# Side-chain replacements in a minibinder against Hymenobacter RlpA

The binder covers a mixed surface of the probable endolytic peptidoglycan transglycosylase RlpA from Hymenobacter, where aromatic and charged side chains lie beside loops with exposed backbone. All structures and binding effects described here are computed predictions, not measurements.

Target sequence: MGACVTGRSPAPYTESGIGTYYADKFEGRPTASGTTYRSRQLTAAHKTLPFGTVVRVTNPRNGRSVEVTITDRGPHVKGRIIDLSKEAARRIGIFGQGMAPVELRVVRAAPSR

Starting binder, a 63-residue minibinder: GPEEPSDEEVRRLARAFERMLDELEREGYDTREFRRFVREYRNGKVSRSRSPSIADAQALPRR

Modelled complex:
């Protein structure tokens, strides 16, 4: 079976819900993937997406987006779909709000381990 | 190498979270349930796909 270079892709995974971001006190702490959380990097936590997956996160209120790499698990609170690094939250204008509506779309699958 | 985290990797992550929980406990958070989960993760009593995470620590209540 050959893979073709497609003019048609499967529909990307998308999800809507509440986004939050990491508190400053977690700077330098281990994530579930074993990486270190750095607030200036573009990373996020998600319940199930493989580590290394890249998602585009959009704030629907202002239309701003950022791409983040999934490096951590959670949040495990109903309605919350993603925790962003501080820099990611700043780029889409949700820092200082605590939590806000977001939409996410997978834009690149995790690499092989 | 294994496709899943090795026993050593599981223990190393659990140990790192235990240290973070020690600090959060000193800050006044109620860490008891999450510490129990981290112990179960280290001891293989829960799936390795259910690793502890910073997001879980962010949800901890004050004591």
């Amino acid at each position: 079976m050959g893979a073709c270079v497609t003019g048609r892709s499967p529909a990307p995974y998308t999800e809507s819900g509440i986004g939050t971001y990491y508190a400053d006190k977690f700077e330098g702490r281990p994530t579930a993937s074993g990486t270190t959380y750095r607030s200036r990097q573009l990373t996020a936590a998600h319940k199930t997406l493989p580590f290394g997956t890249v998602v585009r996160v959009t704030n629907p209120r202002n239309g701003r987006s950022v791409e983040v790499t999934i490096t951590d698990r959670g949040p495990h609170v109903k309605g919350r779909i993603i925790d962003l690094s501080k820099e990611a939250a700043r780029r889409i204008g949700i820092f200082g709000q605590g939590m806000a509506p977001v939409e996410l779309r997978v834009v690149r699958a995790a690499p092989s381990r | 190498g294994p496709e899943e985290p090795s026993d050593e990797e599981v223990r190393r992550l659990a140990r790192a979270f235990e240290r973070m929980l020690d600090e959060l406990e000193r800050e006044g958070y109620d860490t008891r349930e999450f510490r129990r989960f981290v112990r179960e993760y280290r001891n293989g009593k829960v799936s390795r796909s259910r690793s502890p995470s910073i997001a879980d620590a962010q949800a901890l209540p004050r004591r």

Each trial modifies the incumbent, the best design up to that point, and is compared with it.

## I54L

Binder I54, in helix 3, rests against target Y22, F26, R29, P30 and T31, and its backbone hydrogen-bonds to target D72. The predicted consequence of I54L is greatly strengthened binding, and the variant becomes the incumbent. Leucine trades target P30 for Y37, and binder A55 gains a backbone hydrogen bond to target D72. Branching farther from the backbone probably fits this aromatic-lined pocket better.

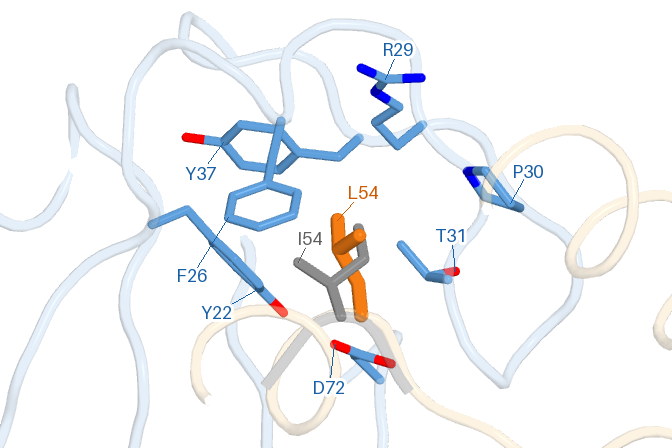
I54L beside target Y22, F26 and Y37, with the old side chain gray, the new one orange and target residues blue. Each close-up shows one of several predicted models, with close polar atoms joined by dashes; a bond that most other predictions lack is treated as absent in the text.

## Q58Y

Binder Q58, in helix 3, lies against target Y22 and F26 and hydrogen-bonds to D83 and the A23 backbone. It seems from the prediction that the Q58Y variant binds far less strongly than the incumbent. No reliable complex emerges, perhaps because a rigid ring cannot reproduce the amide's hydrogen bonds.

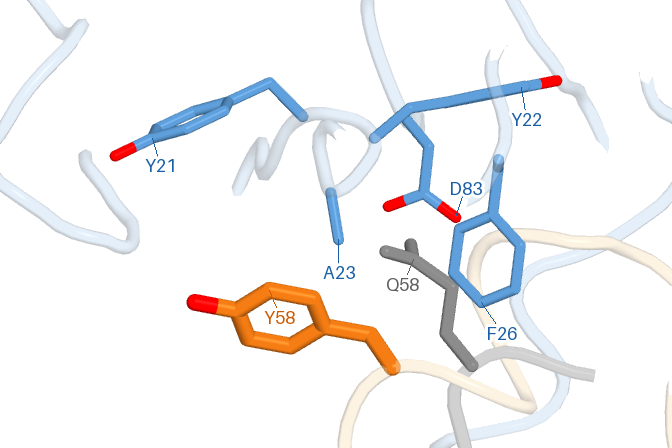
Q58Y near target Y22, A23, F26 and D83.

## L54R

Binder L54 occupies the pocket formed by target Y22, F26, R29, T31 and Y37. What L54R produces in the model is much weaker binding. The binder's placement becomes uncertain; burying a positive charge beside target R29 is probably costly.

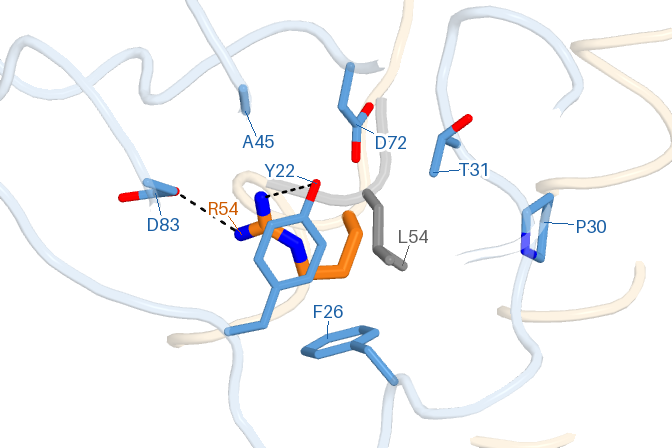
L54R near target Y22, F26 and D72.

## E23D+A55S

Binder E23, in helix 1, forms a salt bridge with target R29, while binder A55 touches target G74, P75 and D83. With E23D+A55S installed, the design is predicted to be a superior binder, and both replacements carry forward. The aspartate keeps the salt bridge and also lies against R29. The serine gives up P75 but hydrogen-bonds to D83, while binder D56 loses a bond to the target H76 backbone. Either replacement could account for the gain.

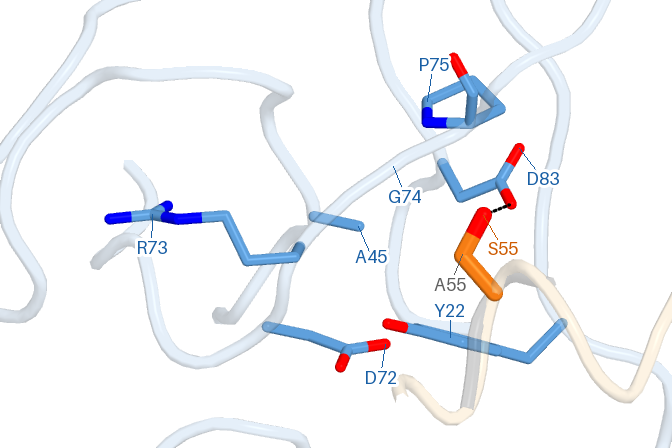
A55S near target G74, P75 and D83.

## F17L+M20R

In helix 1, binder F17 covers target P30 and T31, and binder M20 meets target F26, R29 and P30. The computed consequence of F17L+M20R is severely weakened binding. No dependable arrangement is found. Losing the ring, placing a charge near target R29, or both may be responsible.

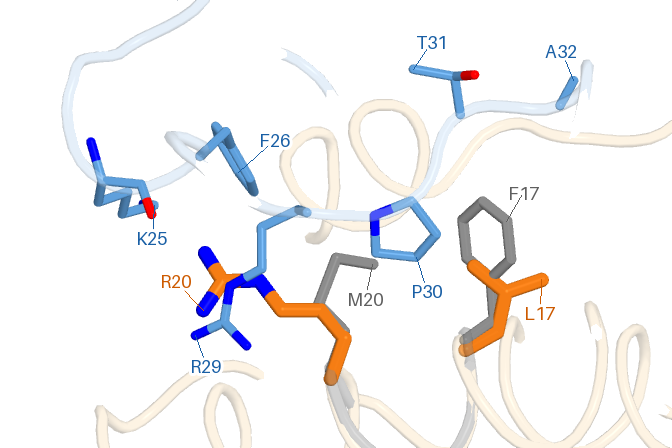
F17L+M20R laid onto the incumbent's pose, near target F26, R29 and P30.

## L54I+Q58F

Binder L54 fills the pocket, and binder Q58 now bonds to target D83 and the backbones of Y21 and A23. The L54I+Q58F variant is expected to bind far less strongly than the incumbent. Its position is unresolved. Isoleucine is already the poorer pocket residue, and phenylalanine cannot make the amide's bonds, so both plausibly contribute.

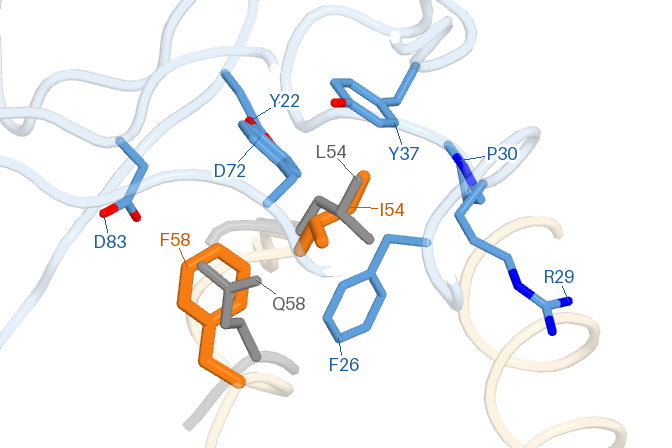
L54I+Q58F near target Y22, F26 and D83.

## L13I+Y29L

Binder L13, in helix 1, touches target A32, and binder Y29, in a loop, lies along target K25 and hydrogen-bonds to it. What L13I+Y29L produces is essentially unaltered predicted binding, so the incumbent stays. Isoleucine shifts to target G34, and leucine only grazes K25. New contacts elsewhere may compensate: binder E3 and E27 form salt bridges with target R113 and K25, respectively, and binder S51 meets target A32.

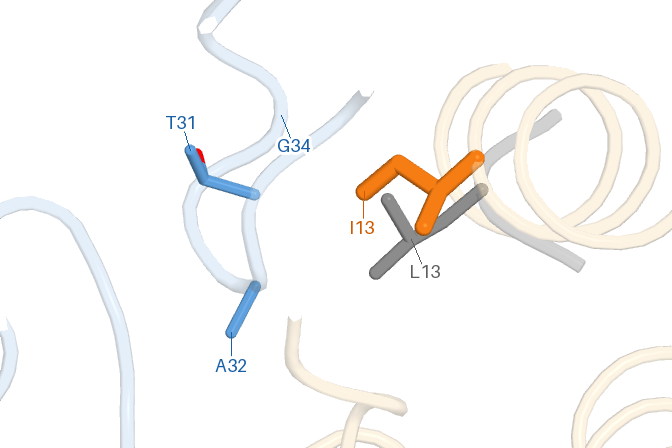
L13I near target T31, A32 and G34.

## A16L+F17S

Binder A16 and F17 both rest on target P30, with F17 extending to T31. With A16L+F17S installed, the design is modelled as a markedly inferior binder. It has no well-defined pose. Leucine may crowd the proline, while serine removes nonpolar cover; the effects cannot be separated.

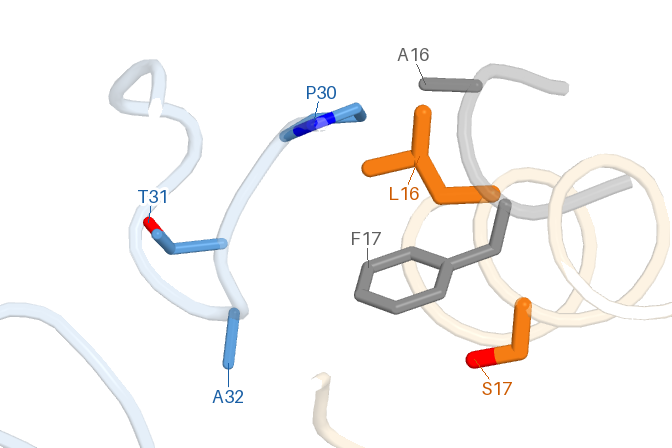
A16L+F17S near target P30, T31 and A32.

## Y29W+L54Y

Binder Y29 engages target K25, and binder L54 sits between the target's aromatic rings. The predicted consequence of Y29W+L54Y is greatly weakened binding. The complex is poorly determined. Tyrosine may be too large for the pocket, although this pair does not isolate it.

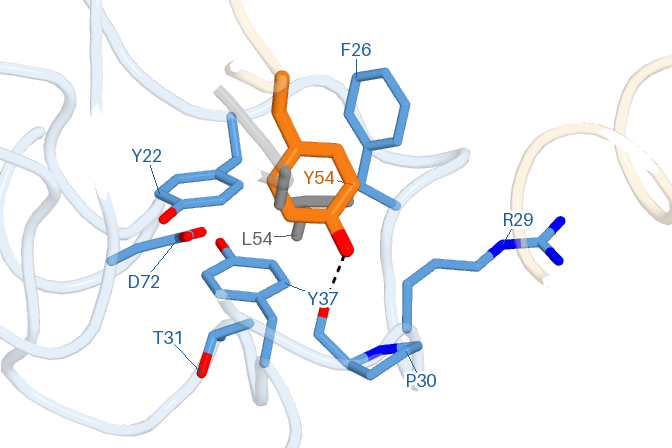
L54Y near target Y22, F26 and Y37.

## Y29F+S51R

Binder Y29 hydrogen-bonds to target K25, while binder S51, in the loop before helix 3, only brushes target A32. It seems from the model that the Y29F+S51R variant binds more strongly, and it becomes the incumbent. Phenylalanine stays against K25 without the hydrogen bond. Arginine lies across target A32 and F51 and bonds to the A32 backbone. That added reach is a plausible source of the gain, though neither replacement is tried alone.

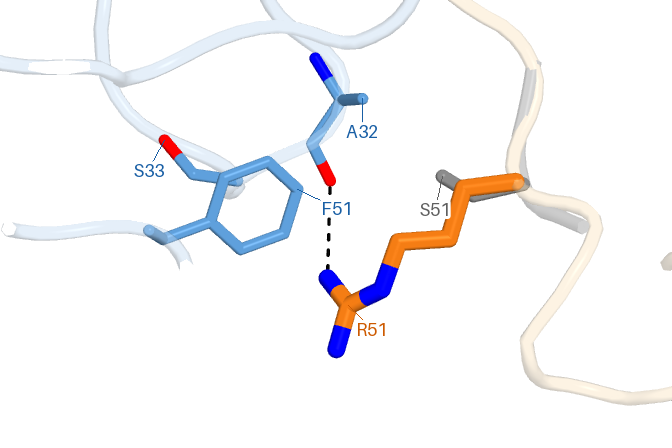
S51R near target A32, S33 and F51.

## S55A+Q58H

Binder S55 and Q58 both hydrogen-bond to target D83, and Q58 also bonds to the target Y21 and A23 backbones. What S55A+Q58H produces in the calculation is weaker binding. Alanine touches D83 without bonding, and histidine keeps the bonds to Y21 and D83 but loses A23. The thinner polar network probably outweighs the bonds that binder E27 and D56 gain with target K25 and H76.

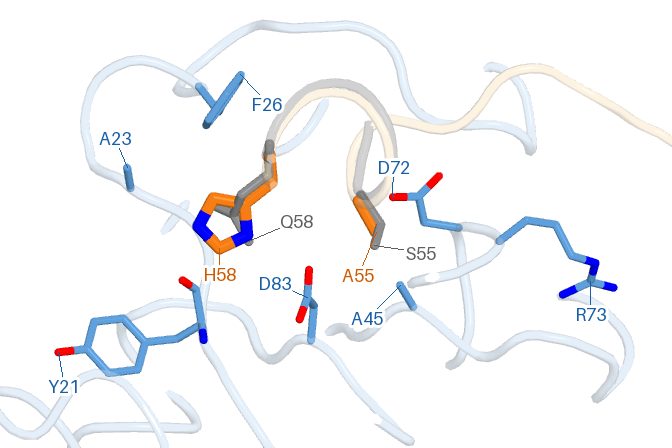
S55A+Q58H near target Y21, A23 and D83.

## S53Y

Binder S53, just before helix 3, sits against target R73 and hydrogen-bonds to its backbone. With S53Y installed, the design is expected to be a far inferior binder. No trustworthy placement results, suggesting that this close approach needs a small side chain.

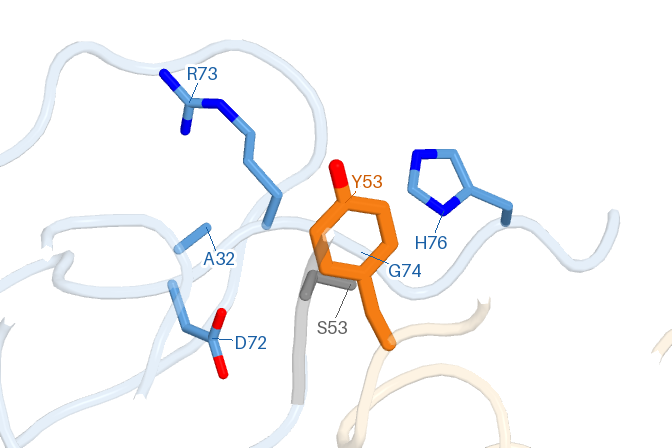
S53Y near target D72, R73 and G74.

## E27L+F29W

Binder E27, in helix 1, has only fleeting contact with target K25, against which binder F29 rests. The computed consequence of E27L+F29W is preserved binding, and the incumbent stays. Leucine makes no lasting target contact, while tryptophan remains on K25. This edge seems permissive, which points to L54Y as the likelier liability in Y29W+L54Y.

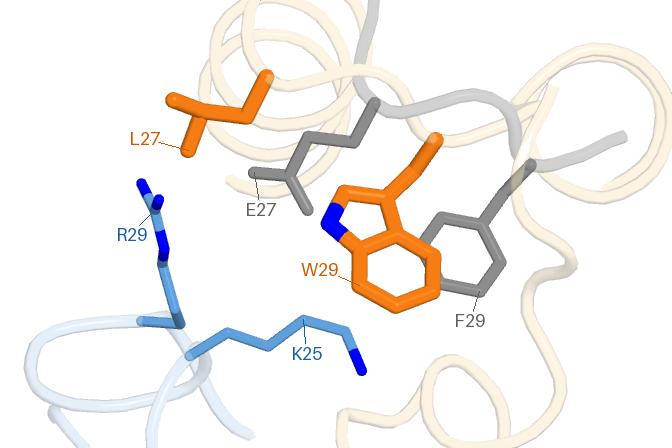
E27L+F29W near target K25 and R29.

## F17N+L54I

Binder F17 covers target P30 and T31, and binder L54 reaches target Y37. The F17N+L54I variant is predicted to bind far less strongly than the incumbent. Asparagine has no persistent target contact, and isoleucine again takes P30 in place of Y37. Binder M20 also leaves target P30. The poorer pocket fit and a loosened helix 1 probably both count.

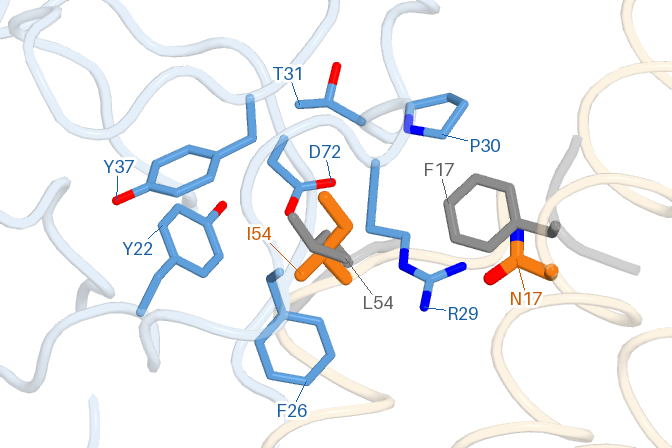
F17N+L54I near target P30, T31 and Y37.

## M20Y+L54K

Binder M20 and L54 both touch target F26 and R29. What M20Y+L54K produces is much weaker predicted binding. The binder cannot be placed reliably. Lysine probably suffers in the pocket as arginine does, leaving the tyrosine's own effect unknown.

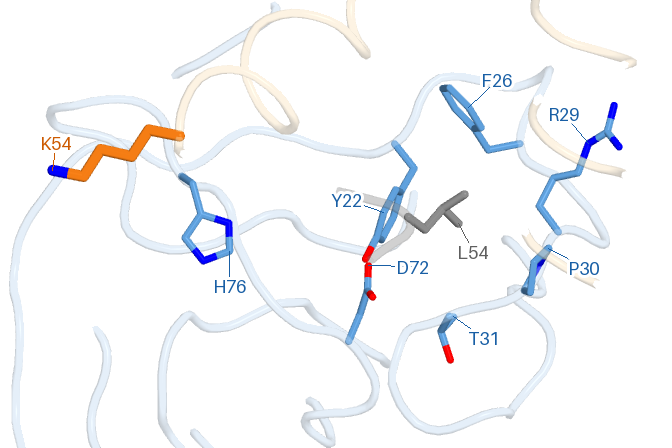
L54K laid onto the incumbent's pose, near target Y22, F26 and R29.

## L54P

Besides filling the pocket, binder L54 hydrogen-bonds through its backbone to target D72. With L54P installed, the design is computed to be a greatly inferior binder. No credible complex forms in the model. Proline has no backbone NH to donate and probably fills the pocket poorly.

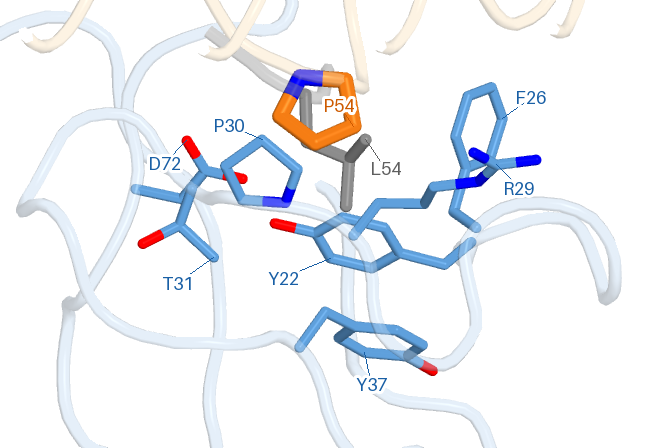
L54P near target Y22, F26 and D72.

## P52K

Binder P52, in the loop before helix 3, makes only glancing contact with target A32. The predicted consequence of P52K is severely weakened binding. Lysine's contact is equally faint, while binder L54 gains target P30 and binder F17 loses target T31. These small shifts do not explain the loss; proline may serve to hold the loop in shape.

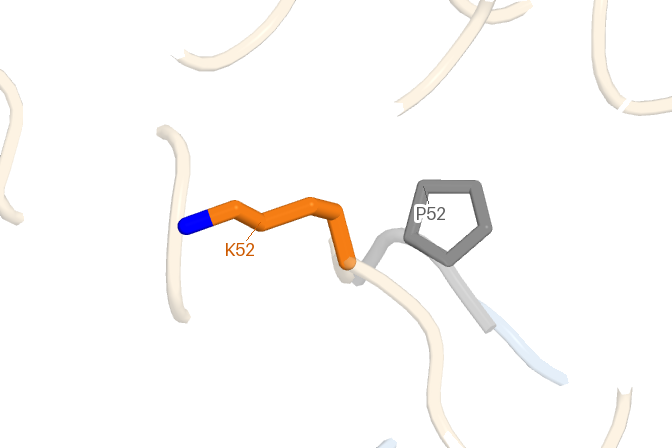
P52K, with no target residue close enough to be drawn.

## The resulting design and what the target favors

The best design overall carries E23D+Y29F+S51R+I54L+A55S. Its interface is modelled with confidence, and it is predicted to bind far better than the starting design.

Final binder: GPEEPSDEEVRRLARAFERMLDDLEREGFDTREFRRFVREYRNGKVSRSRRPSLSDAQALPRR

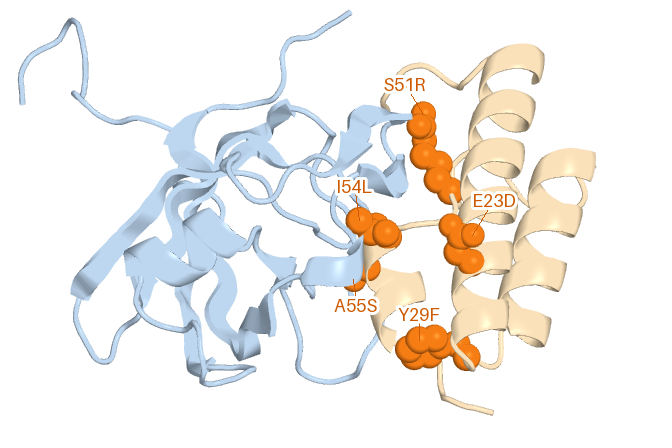
The final complex, with the target pale blue, the binder pale orange and the side chains that differ from the start as orange spheres.

The predictions favor an interface centered on binder positions 52 to 58. Leucine is preferred at 54, in the pocket lined by target Y22, F26 and Y37; variants with isoleucine, tyrosine, proline or a positive charge there all fare much worse. Around it they favor proline at 52, a small hydrogen-bonding serine at 53, and glutamine rather than a ring at 58, bonding to target D83 and nearby backbone. Serine at 55, also bonding to D83, and arginine at 51, reaching target A32 and F51, each belong to an improving pair.

On binder helix 1, the predictions favor keeping A16, F17 and M20 as nonpolar cover for target P30 and its neighbors, with an acidic residue at 23 facing target R29, although this evidence comes only from paired replacements. Binder positions 13, 27 and 29 appear more tolerant. The changes to avoid are added bulk or buried charge at the center and loss of the nonpolar cover beside it.